The binder covered a mostly helical surface of a Crp/Fnr family transcriptional regulator from Pseudomonas, where hydrophobic side chains lay among arginines and acidic residues. All structures and binding effects here were predicted by computation, not measured.

Target: MSKADAFTQAGKTAVLQNIHGTMQFLQKFPPFNQMENAHLAYLVEQCQLRFYAADESIIKPDDGPVEHFYIVKQGRVVGERPHSAKRGTETTFEITTGECFPLAALLGERATRTEHLAAEDTFCLQLNKQAFIKLFALSTTFRDFALRGVSSLLDQVNQQVQQRAAETLGTQYSLNTPPGGGGPG

Starting minibinder: MSKFSSEYFEYKEEAEEAYEELKKLMPSIEDQLEFAKAFLNLAESYYDNGKKFTLEDFLKLLKELKE

Structure prediction before any mutation:
Amino acid sequence: MSKADAFTQAGKTAVLQNIHGTMQFLQKFPPFNQMENAHLAYLVEQCQLRFYAADESIIKPDDGPVEHFYIVKQGRVVGERPHSAKRGTETTFEITTGECFPLAALLGERATRTEHLAAEDTFCLQLNKQAFIKLFALSTTFRDFALRGVSSLLDQVNQQVQQRAAETLGTQYSLNTPPGGGGPG
Amino acid sequence: MSKFSSEYFEYKEEAEEAYEELKKLMPSIEDQLEFAKAFLNLAESYYDNGKKFTLEDFLKLLKELKE
């Protein structure tokens, strides 16, 4: 078998191995390891493996409404506010192996609020919105995962509002203390 | 999912009640998707205006969209 033939076979083998390897990968993580095999197989067959080099942008707010759902297979994704002057200083979240994004923007049919960046060389399984919606309809397990994600934002919004109010109130209370000065013990 | 699990515990009480009411009042998949879209966009507006989104607001939205 020539090197060209081996490359062709490796390419075909990689596609077949990618399907089986992706299935084995997803079976390590909820909600995927709790899904019926037929529904997980649908997910695996519909997703595409994507590579992002360190610091490469995956989603930007300026891209408009999100068209894809992502599962991190290897690497790390961080969310950062747009136009940050210093990378890493305004990181809002980190997403790593087996975790997903951007569930809220996708279900909300809107752009993300933050840029999603590969914090290192990263591989993601990418699923288009149409396939995501079909999986939502097919799989009670996946649907419950997504709806719990929606419901959990109730507390996150309120915590963020309370944190902003506390920061404003804290500034008012600390106006008696000069900047950089120590307070009485 | 360890980070998500930690955040999940912080929101569990109200989030679980909201989730159960959502399933109860919106058994249709189409209605669940429409509600999720409406809630996520309204929650963003509340956040931008410094307003709390209460469980009562969540349940009110459920009732409005059910009709």
């Amino acid at each position: 078998m020539s090197k060209a033939d081996a490359f062709t076979q490796a390419g075909k083998t990689a596609v077949l191995q990618n399907i089986h390897g992706t299935m084995q990968f997803l079976q390590k993580f909820p909600p995927f390891n709790q899904m019926e095999n037929a529904h997980l197989a649908y997910l695996v067959e519909q997703c595409q493996l994507r590579f992002y080099a360190a610091d490469e942008s995956i989603i930007k707010p300026d891209d408009g409404p999100v068209e894809h759902f992502y599962i991190v297979k290897q690497g790390r994704v961080v969310g950062e506010r747009p136009h940050s002057a210093k990378r890493g200083t305004e990181t809002t979240f980190e997403i790593t192996t087996g975790e997903c994004f951007p569930l809220a923007a996708l279900l909300g049919e809107r752009a993300t609020r933050t840029e999603h960046l590969a914090a290192e060389d990263t591989f993601c399984l990418q699923l288009n919105k149409q396939a995501f919606i079909k999986l939502f309809a097919l799989s009670t397990t996946f649907r419950d995962f997504a709806l719990r994600g929606v419901s959990s934002l109730l507390d996150q919004v309120n915590q963020q509002v309370q944190q902003r109010a506390a920061e404003t109130l804290g500034t008012q209370y600390s106006l008696n203390t000069p900047p950089g000065g120590g307070g009485p013990g | 999912m360890s980070k998500f699990s930690s955040e999940y515990f912080e929101y569990k009480e109200e989030a679980e009640e909201a989730y159960e009411e959502l399933k109860k009042l919106m058994p249709s998949i189409e209605d669940q998707l429409e509600f999720a879209k409406a809630f996520l966009n309204l929650a963003e507006s509340y956040y931008d205006n410094g307003k709390k989104f209460t469980l009562e607001d969540f349940l009110k939205l459920l009732k409005e969209l059910k009709e």

A script chose replacements in the 67-residue binder, making each variant from the baseline, the best design up to that point.

## Variant 1: Y19F/L22Y

In the binder's first helix, Y19 lay against the target's D144, L147 and R148, hydrogen-bonding to D144, while L22 touched L147. Y19F/L22Y was predicted to bind more weakly. No reliable complex emerged, so either the missing hydroxyl or the added bulk might have been responsible.

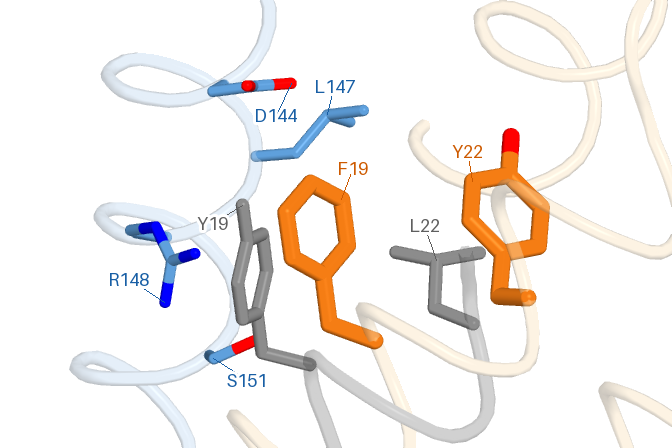
Y19F/L22Y is shown near target D144, L147, R148 and S151, with old side chains gray, new ones orange and target residues blue. In every panel, a dashed line is a polar contact in that particular model; the discussion ignores those that don't recur across predictions.

## Variant 2: L33F

L33F enlarged a second-helix leucine that rested on target I133 and F136. The replacement was computed to be highly unfavorable. The binder's placement became uncertain; perhaps this hydrophobic patch could not accommodate a rigid ring.

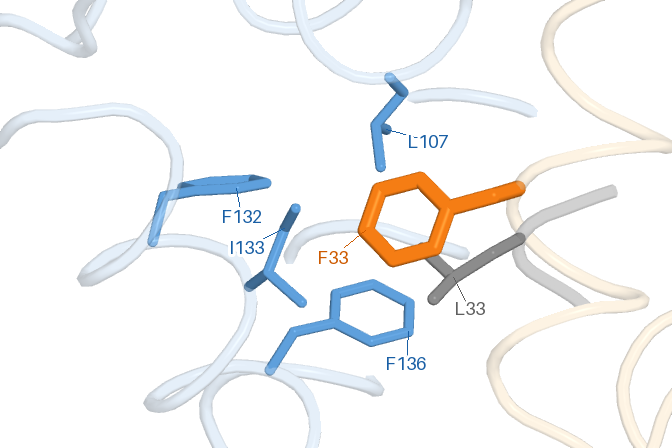
L33F appears beside target L107, F132, I133 and F136.

## Variant 3: K37Y

One turn along, binder K37 touched target G108 and formed a salt bridge with E109. K37Y was expected to reduce affinity sharply. There was no dependable bound structure, but losing the charge pair was a plausible cause.

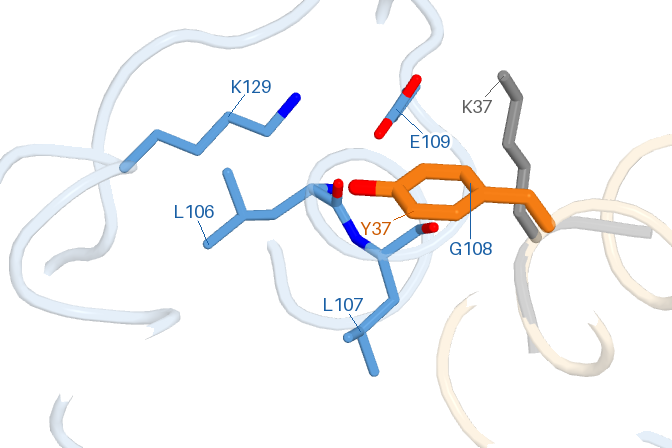
K37Y is overlaid on the earlier pose, near target G108 and E109.

## Variant 4: I29V

I29V trimmed a second-helix side chain that met target F136, A137 and R143. This variant was predicted to bind more tightly and became the baseline. Valine kept the same partners, so the contacts did not explain the gain.

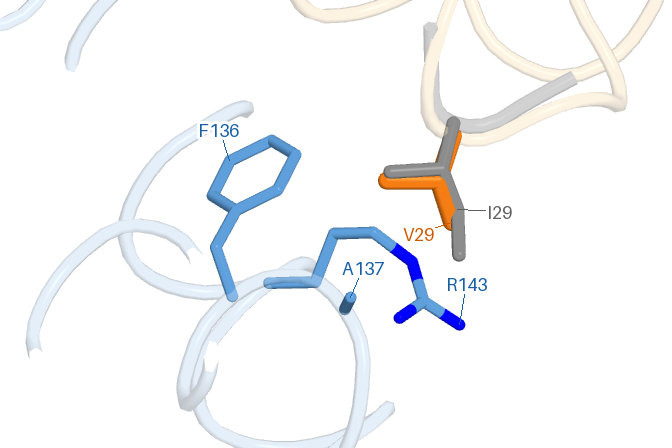
I29V is shown with target F136, A137 and R143.

## Variant 5: A18E

Binder A18, in the first helix, only grazed target S151 and L154. A18E was predicted to be severely damaging. No convincing arrangement was found, possibly because there was little room for a longer side chain.

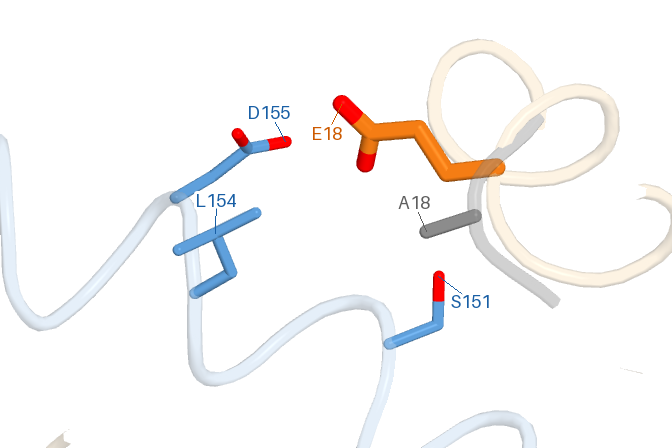
A18E appears near target S151, L154 and D155.

## Variant 6: K3Y/E44Y

K3Y/E44Y changed a loop lysine with no lasting target contact and a second-helix glutamate salt-bridged to target R110 and R113. The pair was predicted to be tolerated, with binding about unchanged, and the baseline stayed.

Binder Y3 brushed target N176 and T177, while Y44 lay against both arginines and P184. That packing may have offset the loss of the glutamate's salt bridges and of one between binder K23 and target D144.

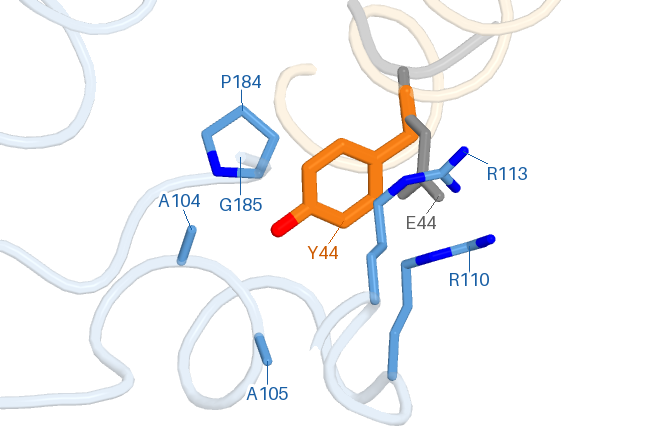
E44Y is shown with target R110, R113 and P184.

## Variant 7: A18L/L33Q

A18L/L33Q altered the alanine near target S151 and L154 and the leucine on target I133 and F136. The result was expected to be a much weaker binder, and it could not be placed reliably. Crowding at binder position 18, a polar amide on a hydrophobic patch, or both could have been to blame.

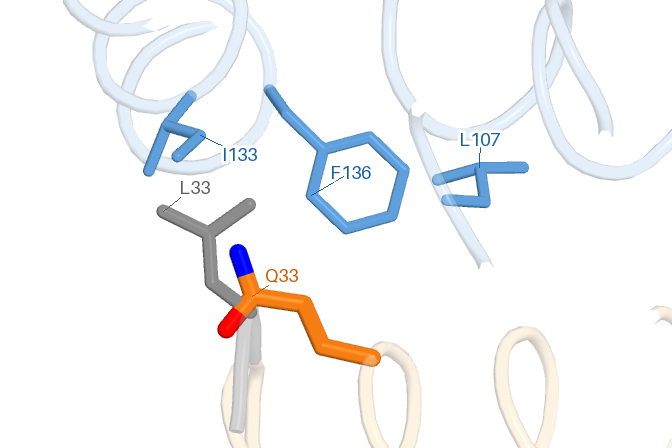
L33Q appears beside target L107, I133 and F136.

## Variant 8: S5N/Y11L

In the binder's N-terminal loop, S5 had no consistent partner and Y11 leaned on target D155. S5N/Y11L was computed to be favorable, and both replacements were carried forward.

N5 only skimmed target R148, as L11 did D155. The binder shifted, its Q32 gaining a hydrogen bond to target R143 and its Y19 losing the one to D144. The benefit may have come from this repositioning, though neither replacement was tested alone.

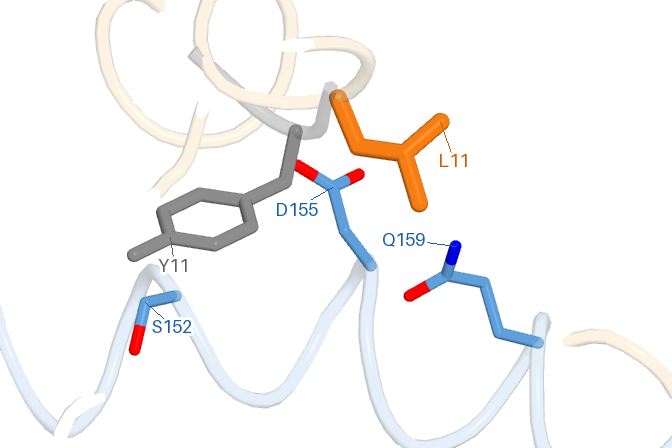
Y11L is shown near target S152, D155 and Q159.

## Variant 9: V29E/Y47R

Binder V29 touched target F136, A137 and R143. Far along the same helix, Y47 lay on target V157, Q160, V161 and R164. V29E/Y47R was expected to reduce affinity.

E29 lost contact with target F136. R47 hydrogen-bonded to target Q160 and Y173 but sat near R113, and binder E44 lost its salt bridge to R110. Charge repulsion and poorer hydrophobic packing probably outweighed the new bonds.

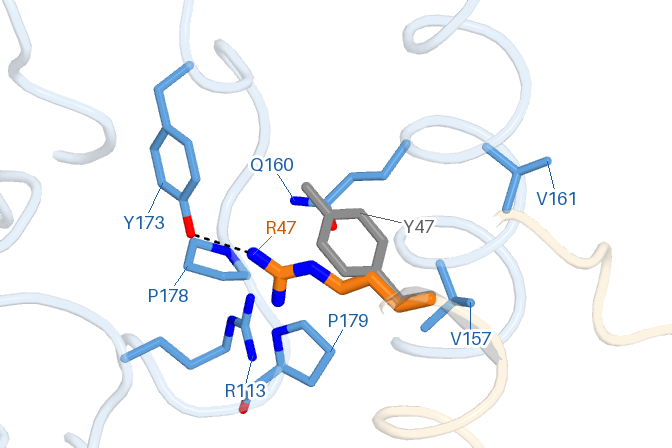
Y47R appears among target R113, V157, Q160, V161 and Y173.

## Variant 10: N5L/Y19T

N5L/Y19T replaced the asparagine that skimmed target R148 and the tyrosine covering D144, L147 and R148. This variant was predicted to bind far more weakly.

In a shifted complex, L5 grazed target P30, while T19 touched R148 and hydrogen-bonded to S151. Threonine was probably too short to cover the surface that the ring had spanned.

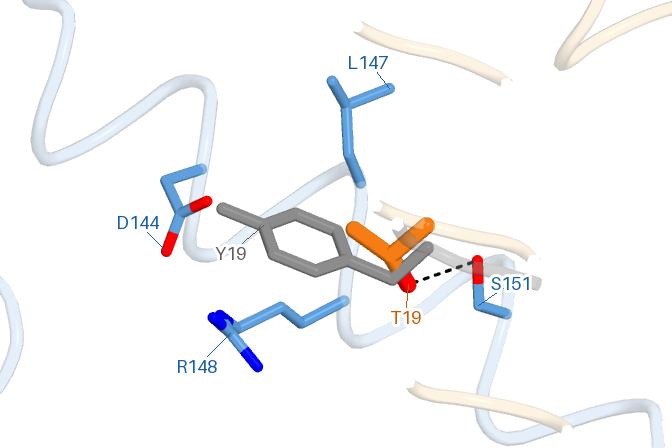
Y19T is shown with target D144, L147, R148 and S151.

## Variant 11: Y19L/K37E

Y19L/K37E changed the same tyrosine and reversed the charge of the lysine paired with target E109. Together they were computed to be strongly unfavorable.

L19 kept target L147 and R148 but not D144, and E37 remained beside E109 without a salt bridge. The binder moved, and its N41 lost a hydrogen bond to the target's G108 backbone. Neighboring acids and the missing ring could both have contributed.

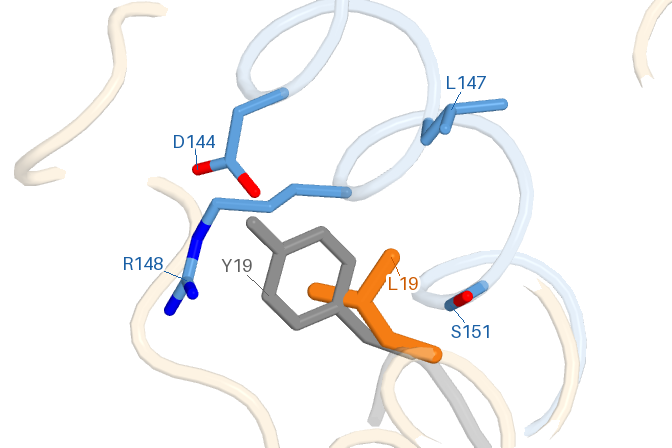
Y19L appears beside target D144, L147, R148 and S151.

## Variant 12: Y19K/E44Q

Y19K/E44Q put a positive charge where tyrosine had met target L147 and R148, and neutralized the glutamate paired with target R110 and R113. The combination was predicted to be very damaging. Without a trustworthy complex the cause was unclear, but the earlier tolerance of a neutral residue at binder position 44 cast more suspicion on K19.

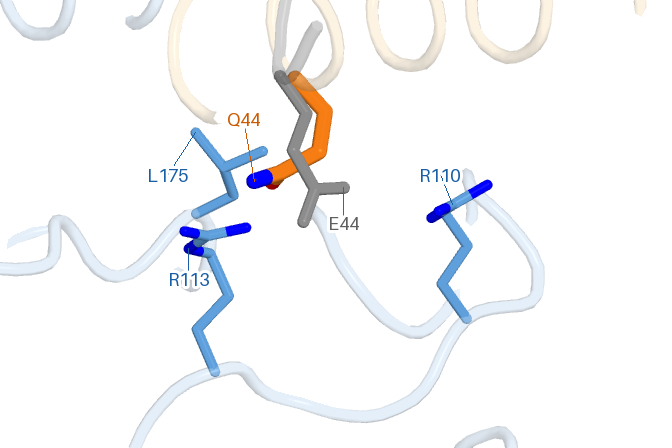
E44Q is overlaid on the earlier pose, near target R110, R113 and L175.

## Variant 13: Q32L

In the second helix, binder Q32 hydrogen-bonded to target R143 and touched L147. The Q32L variant was expected to be a weaker binder.

Leucine contacted target F136, R143 and L147, but the binder shifted and its K23 lost the salt bridge to D144. Extra hydrophobic contact apparently did not repay the lost polar interactions.

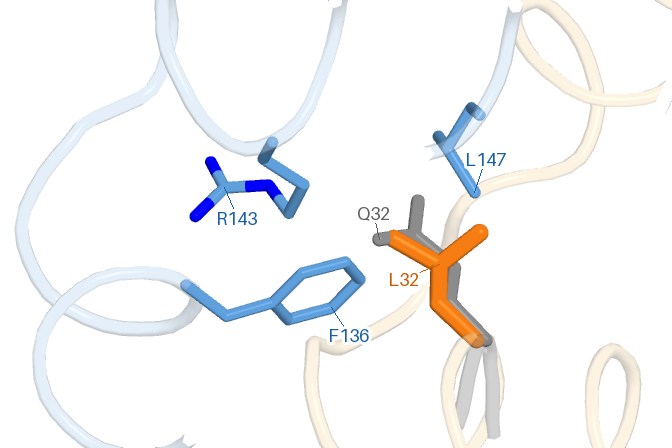
Q32L is shown with target F136, R143 and L147.

## Variant 14: K3D/K12G

K3D/K12G removed two loop lysines: K3 had no regular partner, and K12 lightly touched target D155. The pair was expected to enhance affinity and was kept in the baseline.

D3 likewise found no partner, while the G12 backbone hydrogen-bonded to target D155. The binder shifted, giving up its Q32 hydrogen bond to R143. Glycine's flexibility may have let the backbone approach, although the altered charge could also have mattered.

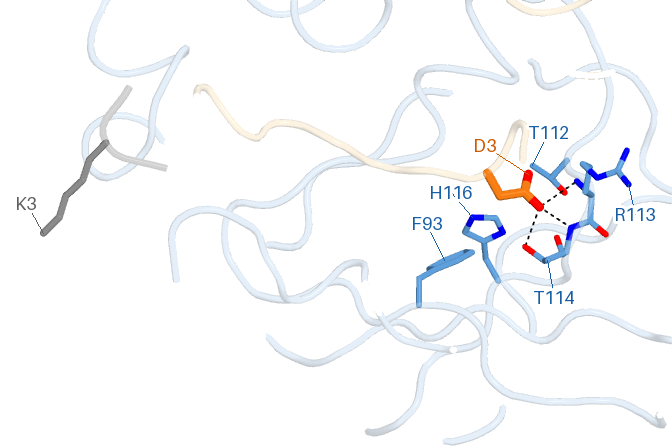
K3D is shown near target T112, R113 and T114, with the old binder overlaid on the new pose.

## Variant 15: L22F/Y47L

Binder L22 rested on target L147, and Y47 on target Q160 and R164. L22F/Y47L was predicted to bind much more weakly.

F22 still touched L147, while L47 kept Q160 but traded packing against R164 for a backbone hydrogen bond. With contacts also gained elsewhere, these changes did not readily explain so large a loss.

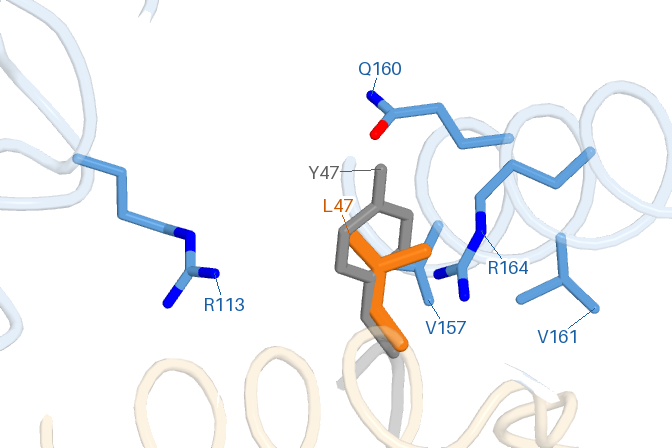
Y47L appears among target R113, V157, Q160, V161 and R164.

## What the predictions favored

The best design was variant 14, carrying K3D/S5N/Y11L/K12G/I29V, and it was expected to be a far stronger binder than the start.

Final sequence: MSDFNSEYFELGEEAEEAYEELKKLMPSVEDQLEFAKAFLNLAESYYDNGKKFTLEDFLKLLKELKE

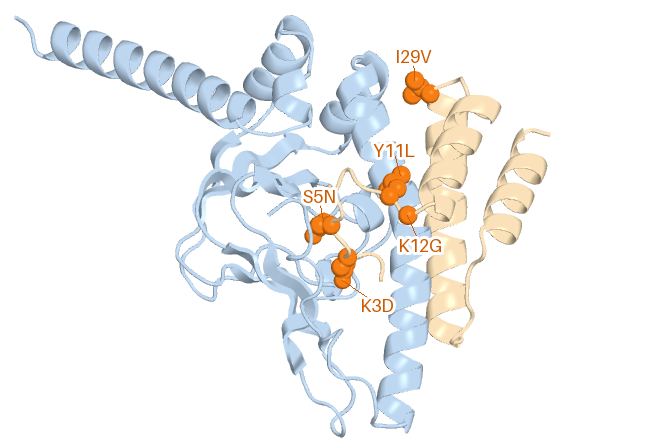
The final complex is shown with the target pale blue, the binder pale orange and side chains that differ from the start as orange spheres.

The predictions favored a hydrophobic second helix, with binder V29 and L33 around target F136, and the unvaried F39 and L40 around V150. Valine was preferred to isoleucine at position 29, leucine to phenylalanine at 33, and glutamine to leucine at 32. The best design also kept Y19 and L22 on target L147, and Y47 on Q160 and R164. Every variant that changed these fared worse, though always with two replacements at once.

Around this core, the models paired binder E16 with target R148, K23 with D144, K37 with E109, and E44 and D48 with R113, although position 44 also accepted tyrosine alongside K3Y. The N-terminal loop offered room for predicted gains, with leucine at 11 and glycine at 12 each arriving as part of a pair. The predictions argued against enlarging A18, placing bulky or polar residues at 33, removing the positive charge at 37, and bringing like charges against the target's charged side chains.